# A helical minibinder for a Caudoviricetes coil containing protein

The starting design is an 81-residue minibinder that rests against a helical face of its target, a coil containing protein from unclassified Caudoviricetes.

Target sequence: MQTTTWQQFYKSFLQVLETTPSYRLGQHFMNMFIYDTSEFTCDEVCKGLWNKTGDQAFTQCFEVINKYQWDVENLPLVNRSK

Starting design: SVLRRLYRALDSPEIEDAVEAVRRELASPGVIASPEITRAIFEALEEYERDPDLSRFSPRSQREYLRDLLFQAIYVAERQQ

Co-folded model of the target and the binder:
Amino acid sequence: MQTTTWQQFYKSFLQVLETTPSYRLGQHFMNMFIYDTSEFTCDEVCKGLWNKTGDQAFTQCFEVINKYQWDVENLPLVNRSK
Amino acid sequence: SVLRRLYRALDSPEIEDAVEAVRRELASPGVIASPEITRAIFEALEEYERDPDLSRFSPRSQREYLRDLLFQAIYVAERQQ
Repeated sequence: MQTTTWQQFYKSFLQVLETTPSYRLGQHFMNMFIYDTSEFTCDEVCKGLWNKTGDQAFTQCFEVINKYQWDVENLPLVNRSK
Repeated sequence: SVLRRLYRALDSPEIEDAVEAVRRELASPGVIASPEITRAIFEALEEYERDPDLSRFSPRSQREYLRDLLFQAIYVAERQQ
């Protein structure tokens, strides 16, 4: 299982944002950590996150982290290759 | 809130030293933050200053990273009170 830190996650978001200004923090978080990104079937704590950025996205990301009791030094990267 | 004050201090286009701007704002009259929040902010500034990887980012992105560190520090500290 691969992991990352919040700091590395945020840096990777900034890296994409430098070339793709419409990219969103909530979108990036769900892409990296949330297996089910569907608005209809995703976990309630993730509802609406895909379309958020800025402070609202940041706050909701930490609500997700808290619900799943994740460690910000060892955030579990989702594996989509299967 | 103290976070809003810090963000305003960082938004000035004339700033060359973002860390010093935050320190100056924290010391200014009218800024009220608990000892726990103040400590969290200083720890975030130290983390920012010691991060060797930030130089590869644009100045704008470095500023956004500092904003992220400050938000995280204050958010966590406020929940613990």

The binder's fourth helix lies along a largely aromatic surface formed by target W6, Y10, L14, F58 and F62. The loop before that helix meets target K11, L14, Q15 and E18, while helix 3 reaches target Q7. All structures and effects described here come from computational prediction, with nothing measured experimentally. Mutations always refer to the binder.

## Trial 1: D53Q and Y65R

Binder loop residue D53 forms a salt bridge with target K11, and Y65 in helix 4 packs against target Q7, K11 and L14. With glutamine and arginine in their places, predicted binding is much weaker. No reliable pose emerges, but removing an acid and adding a positive charge near a lysine is plausibly unfavorable.

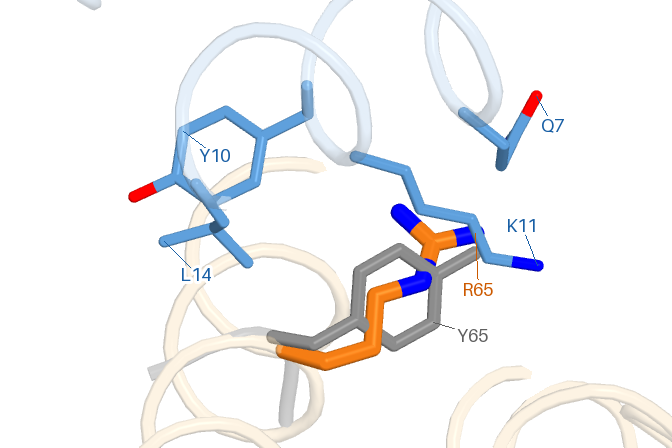
Y65R overlaid on the earlier pose, with the old side chain gray, the new one orange, and target Q7, Y10, K11 and L14 blue. These views use one predicted model apiece and draw its polar contacts as dashes; only those that persist from model to model count as bonds in the text.

## Trial 2: E47D, F57H and Q72V

In helix 3, E47 hydrogen-bonds to target Q7. The loop's F57 rests on target K11, L14 and Q15, and Q72 in helix 4 grazes target W6, Q7 and F62. The triple mutant is expected to be a far weaker binder. Its placement is uncertain, and no single mutation can be blamed.

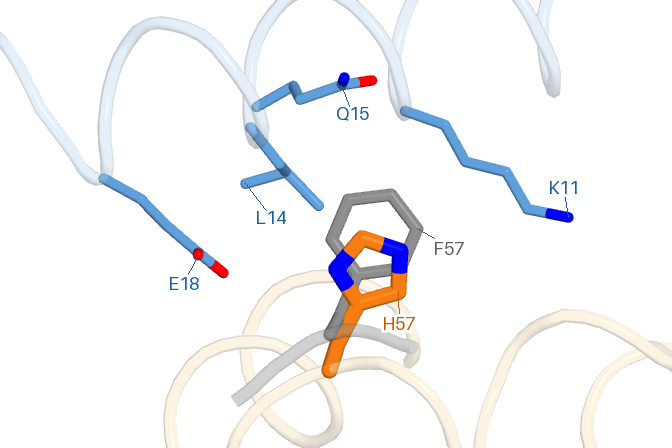
F57H overlaid on the earlier pose, beside target K11, L14, Q15 and E18.

## Trial 3: F57I

Isoleucine replaces the ring that covers target K11, L14 and Q15. Predicted binding is much weaker, with no dependable pose. Since both residues are hydrophobic, the flat shape or reach of phenylalanine probably matters.

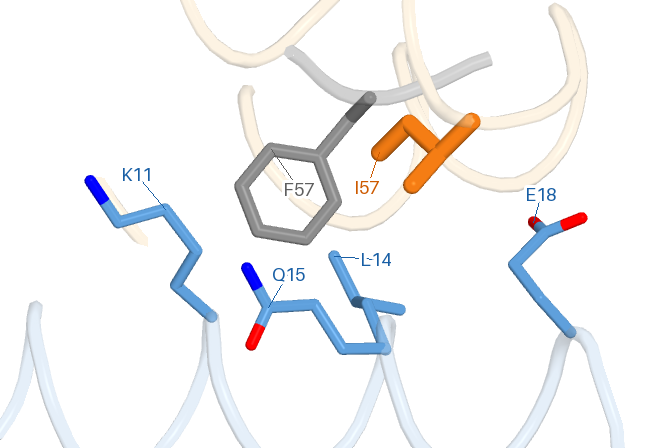
F57I with target K11, L14, Q15 and E18.

## Trial 4: R56Y and D68I

The loop's R56 hydrogen-bonds to target Q15, while D68 in helix 4 hydrogen-bonds to target W6 and lies against target Y10 and F58. Mutating both leaves predicted binding about the same, and the starting design remains the running best. Binder Y56 makes no lasting contact, and I68 packs against all three rings. A better nonpolar fit may offset the lost hydrogen bonds.

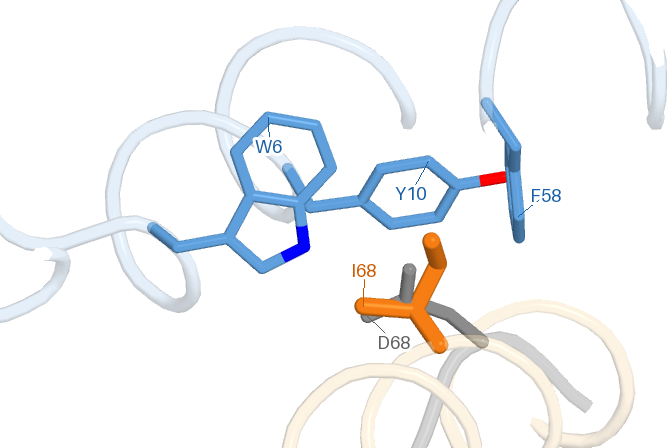
D68I among target W6, Y10 and F58.

## Trial 5: S61Y, E64Q and D68W

Along helix 4, S61 hydrogen-bonds to target E18, E64 brushes target Y10 and L14, and D68 meets target W6, Y10 and F58. Together these mutations make predicted binding far weaker. The pose is unresolved, though two bulky rings may crowd the interface.

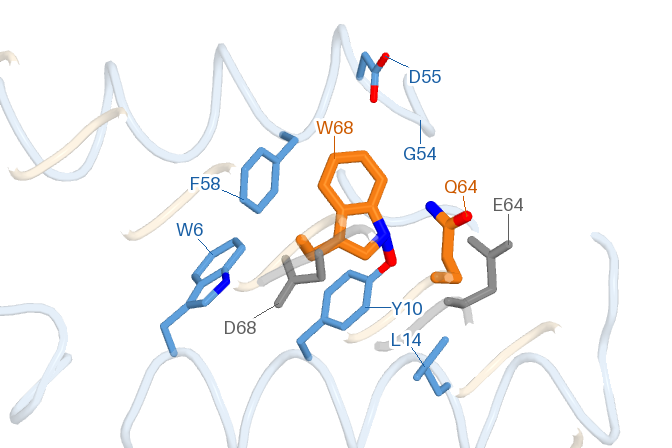
D68W and E64Q near target W6, Y10, L14 and F58.

## Trial 6: E47M, F57W and Y75N

Binder E47 bonds to target Q7, F57 covers the patch around target L14, and Y75 in helix 4 leans on target F62. A much weaker binder is expected from this combination. Without a trustworthy pose, a lost hydrogen bond, an oversized ring and reduced packing all remain possible causes.

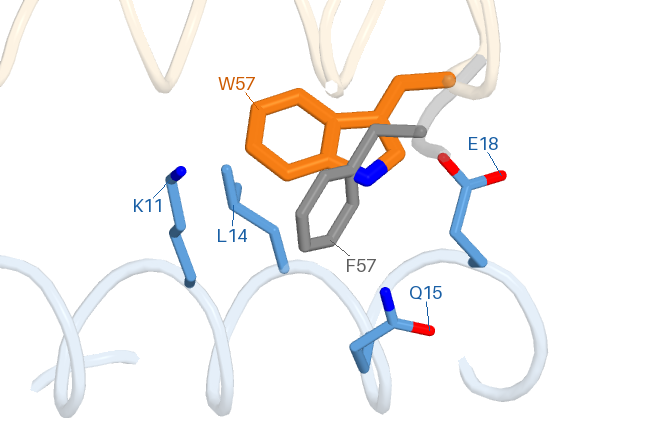
F57W with target K11, L14, Q15 and E18.

## Trial 7: D51I

Isoleucine replaces a loop aspartate that forms a salt bridge with target K11. Predicted binding weakens sharply, and the binder cannot be placed reliably. The charge pairing probably matters, although aspartate may also help shape the loop.

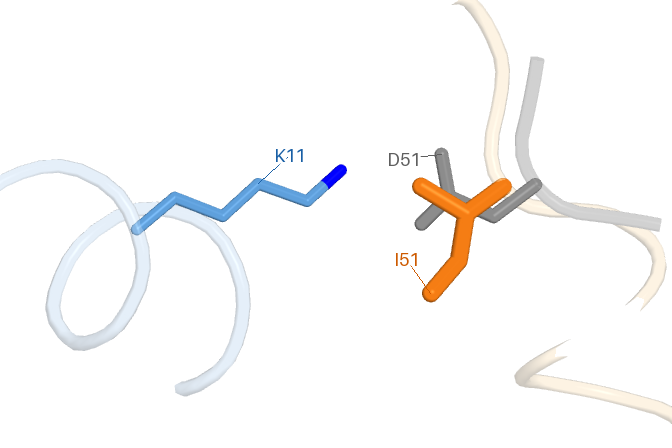
D51I overlaid on the earlier pose, beside target K11.

## Trial 8: R56H and Y75F

These mutations alter binder R56, which bonds to target Q15, and remove the hydroxyl from binder Y75, which contacts target F62. Predicted binding is weaker. The pose is too uncertain for contacts to explain the loss.

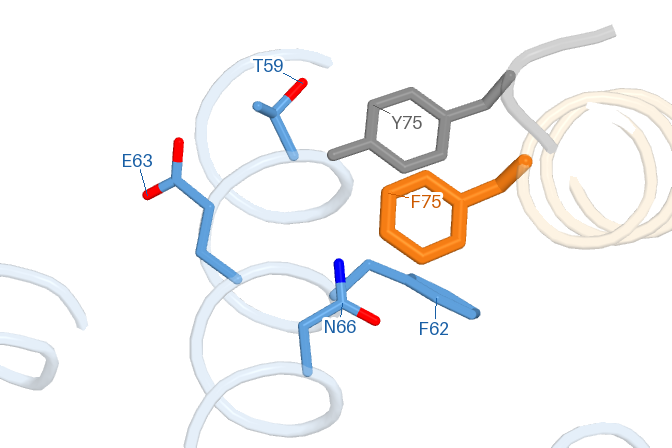
Y75F near target T59, F62, E63 and N66.

## Trial 9: S58N and Y75V

The loop's S58 hydrogen-bonds to target E18 through both backbone and side chain, while binder Y75 lies on target F62. The variant is expected to be a much weaker binder. It has no settled pose; asparagine may fit the serine's bonding geometry poorly, and valine lacks tyrosine's reach.

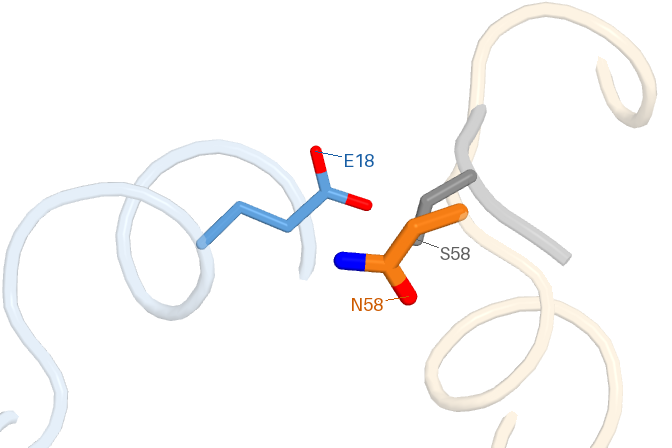
S58N beside target E18.

## Trial 10: D53A

Alanine removes the carboxylate with which binder D53 pairs with target K11. Predicted binding is far weaker, and the placement is doubtful. Taken with D51I, this suggests that neither loop acid can cover for the other.

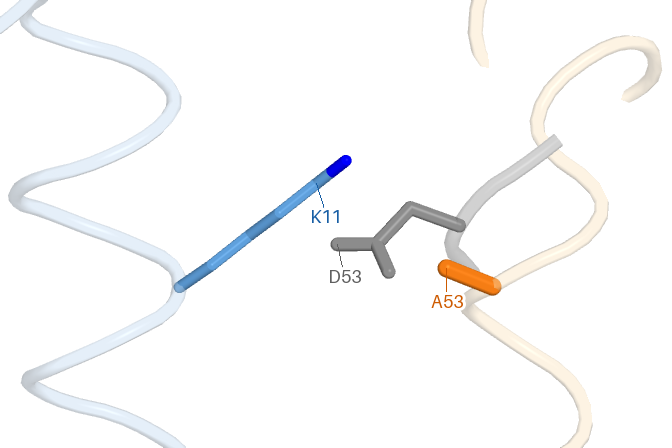
D53A beside target K11.

## Trial 11: E47K and F57S

Binder E47, bonded to target Q7, reverses its charge, and binder F57 loses the ring that covers target K11, L14 and Q15. The result is weaker predicted binding. No convincing pose is available, but lost packing at position 57 is a plausible contributor.

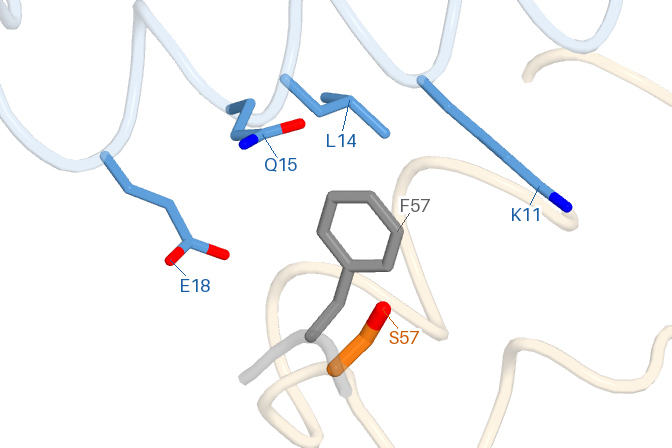
F57S overlaid on the earlier pose, beside target K11, L14, Q15 and E18.

## Trial 12: Y7R, F57H and D68I

Y7 in helix 1 only skims target D55, F57 sits over target L14 and its neighbors, and D68 bonds to target W6. With all three mutated, predicted binding is much weaker and the pose uncertain. D68I is tolerated in trial 4, so suspicion falls more on F57H or Y7R.

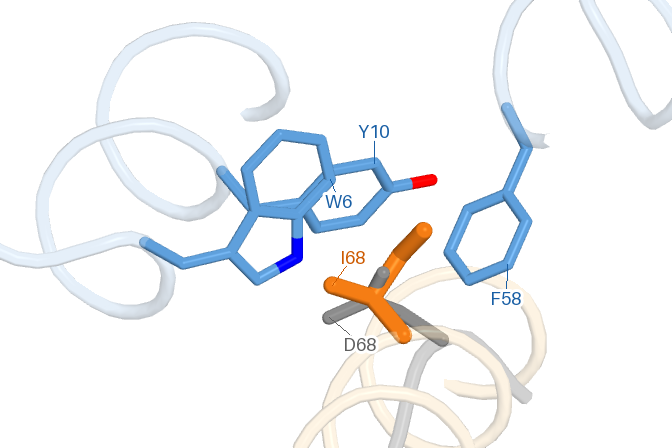
D68I with target W6, Y10 and F58.

## Trial 13: D68N

An amide replaces the carboxylate that bonds to target W6 and lies against target Y10 and F58. Predicted binding is much stronger, and this variant becomes the running best.

Binder N68 keeps the same contacts, so they alone do not explain the gain. A neutral amide probably costs less to withdraw from water and bury among aromatic rings. Isoleucine also removes the charge but cannot keep a side-chain hydrogen bond, which may help explain the unchanged outcome of trial 4.

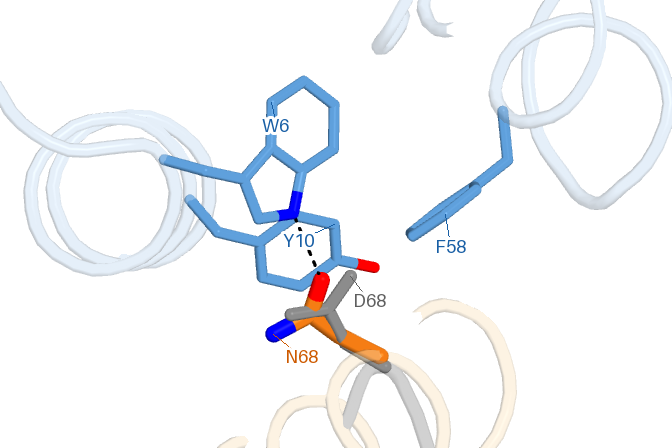
D68N among target W6, Y10 and F58.

## Trial 14: Y7N and F71H

In the running best, Y7 lightly touches target D55, and F71 in helix 4 packs against target D55, F58 and T59. The double mutant is expected to be a stronger binder, so both mutations are carried forward with D68N.

Binder N7 now hydrogen-bonds to target D55, and H71 stays against target D55 and F58, while N68 loses touch with target F58. Polar neighbors may suit the target's aspartate better, though the two contributions cannot be separated.

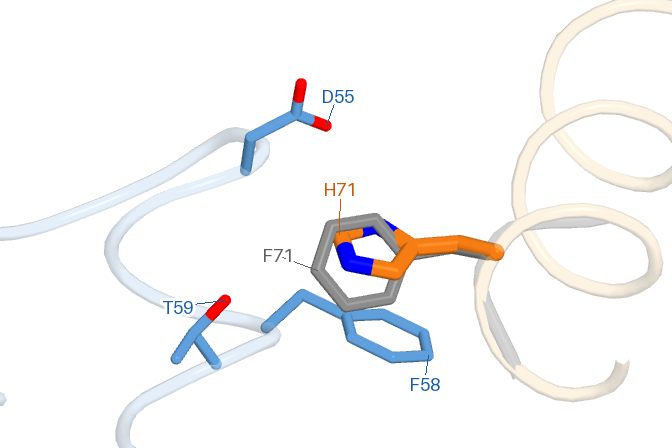
F71H with target D55, F58 and T59.

## Trial 15: S61T, H71I and Q72W

Binder S61 bonds to target E18, H71 contacts target D55 and F58, and Q72 now bonds to target Q7 and rests on target F62. Predicted binding is far weaker after these mutations, and the running best stands.

Binder T61 keeps its bond and adds target L14, I71 touches only target F58, and W72 spreads over target W6, Q7, F62 and V72. Elsewhere, F57 gains target E18 and N68 regains target F58, but F57 leaves target K11 and R56 loses its bond to target Q15. The added bulk may shift the binder enough to unsettle its loop.

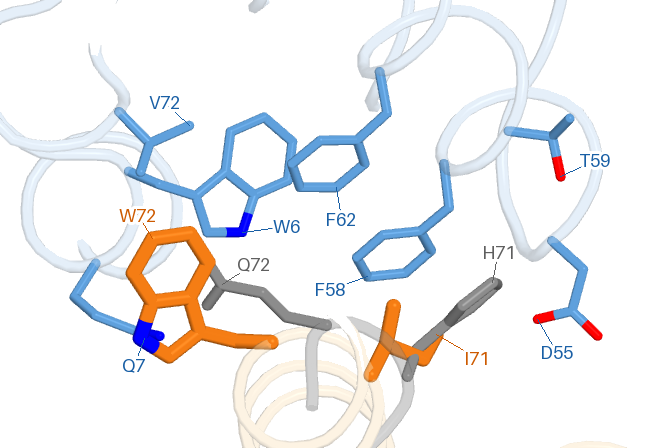
Q72W and H71I near target W6, Q7, D55, F58, F62 and V72.

## Trial 16: Y65F, N68S and Q72M

Binder Y65 lies on target Q7, K11 and L14; N68 bonds to target W6 and Q7 and touches target Y10; and Q72 meets target Q7 and F62. Predicted binding is stronger, making this the running best.

Binder F65 adds target Y10 to its contacts. S68 packs against target W6, Y10 and F58, with a backbone hydrogen bond to that tryptophan, and M72 covers target W6, Q7, F62 and V72. Binder E47 gains a bond to target Q7, S61 reaches target L14, and R67 reaches target F58. Meanwhile, H71 leaves target D55 and Y75 loses a hydrogen bond to target N66.

Smaller side chains and a flexible methionine may let the helix seat more closely, but no mutation is isolated. Methionine touches the same residues as tryptophan in trial 15, so contacts alone are a poor guide to the outcome.

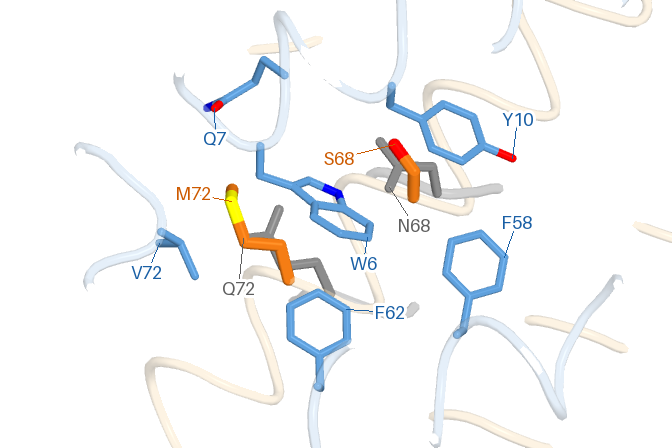
Q72M and N68S with target W6, Q7, Y10, F58, F62 and V72.

## The resulting design: Y7N, Y65F, D68S, F71H and Q72M

The design from trial 16 is the overall best. Its interface is modelled with confidence, and it is expected to be a much stronger binder than the starting design.

Final sequence: SVLRRLNRALDSPEIEDAVEAVRRELASPGVIASPEITRAIFEALEEYERDPDLSRFSPRSQREFLRSLLHMAIYVAERQQ

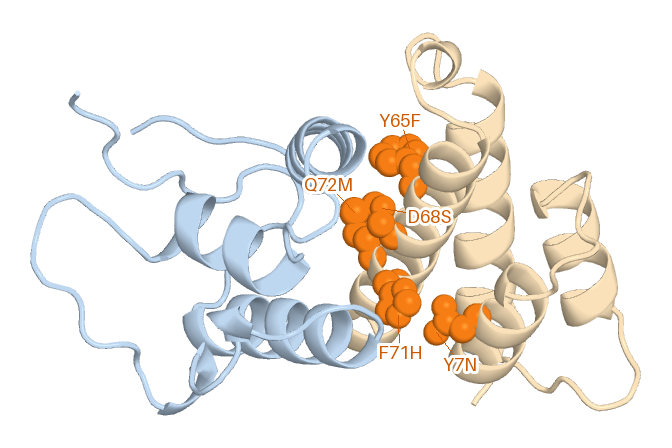
The final complex, with the target pale blue, the binder pale orange and the mutated side chains as orange spheres.

## What this target wants from a binder

The predictions favor a binder loop with aspartates at 51 and 53 facing target K11, and phenylalanine at 57 over target L14. Single mutations support each of these choices. Serines at 58 and 61 appear to suit target E18, and tyrosine at 75 suits target F62, although those positions change only in combination.

On helix 4, the clearest preference is for a compact, neutral, polar residue at 68, among target W6, Y10 and F58. Serine there is favored together with phenylalanine at 65 and methionine at 72, as is the pairing of asparagine at 7 and histidine at 71 near target D55 and F58.

The predictions argue against removing either loop acid, replacing binder F57, or leaving a negative charge at 68. More tentatively, they disfavor a positive charge beside target K11 and bulky rings at binder positions 61, 68 and 72.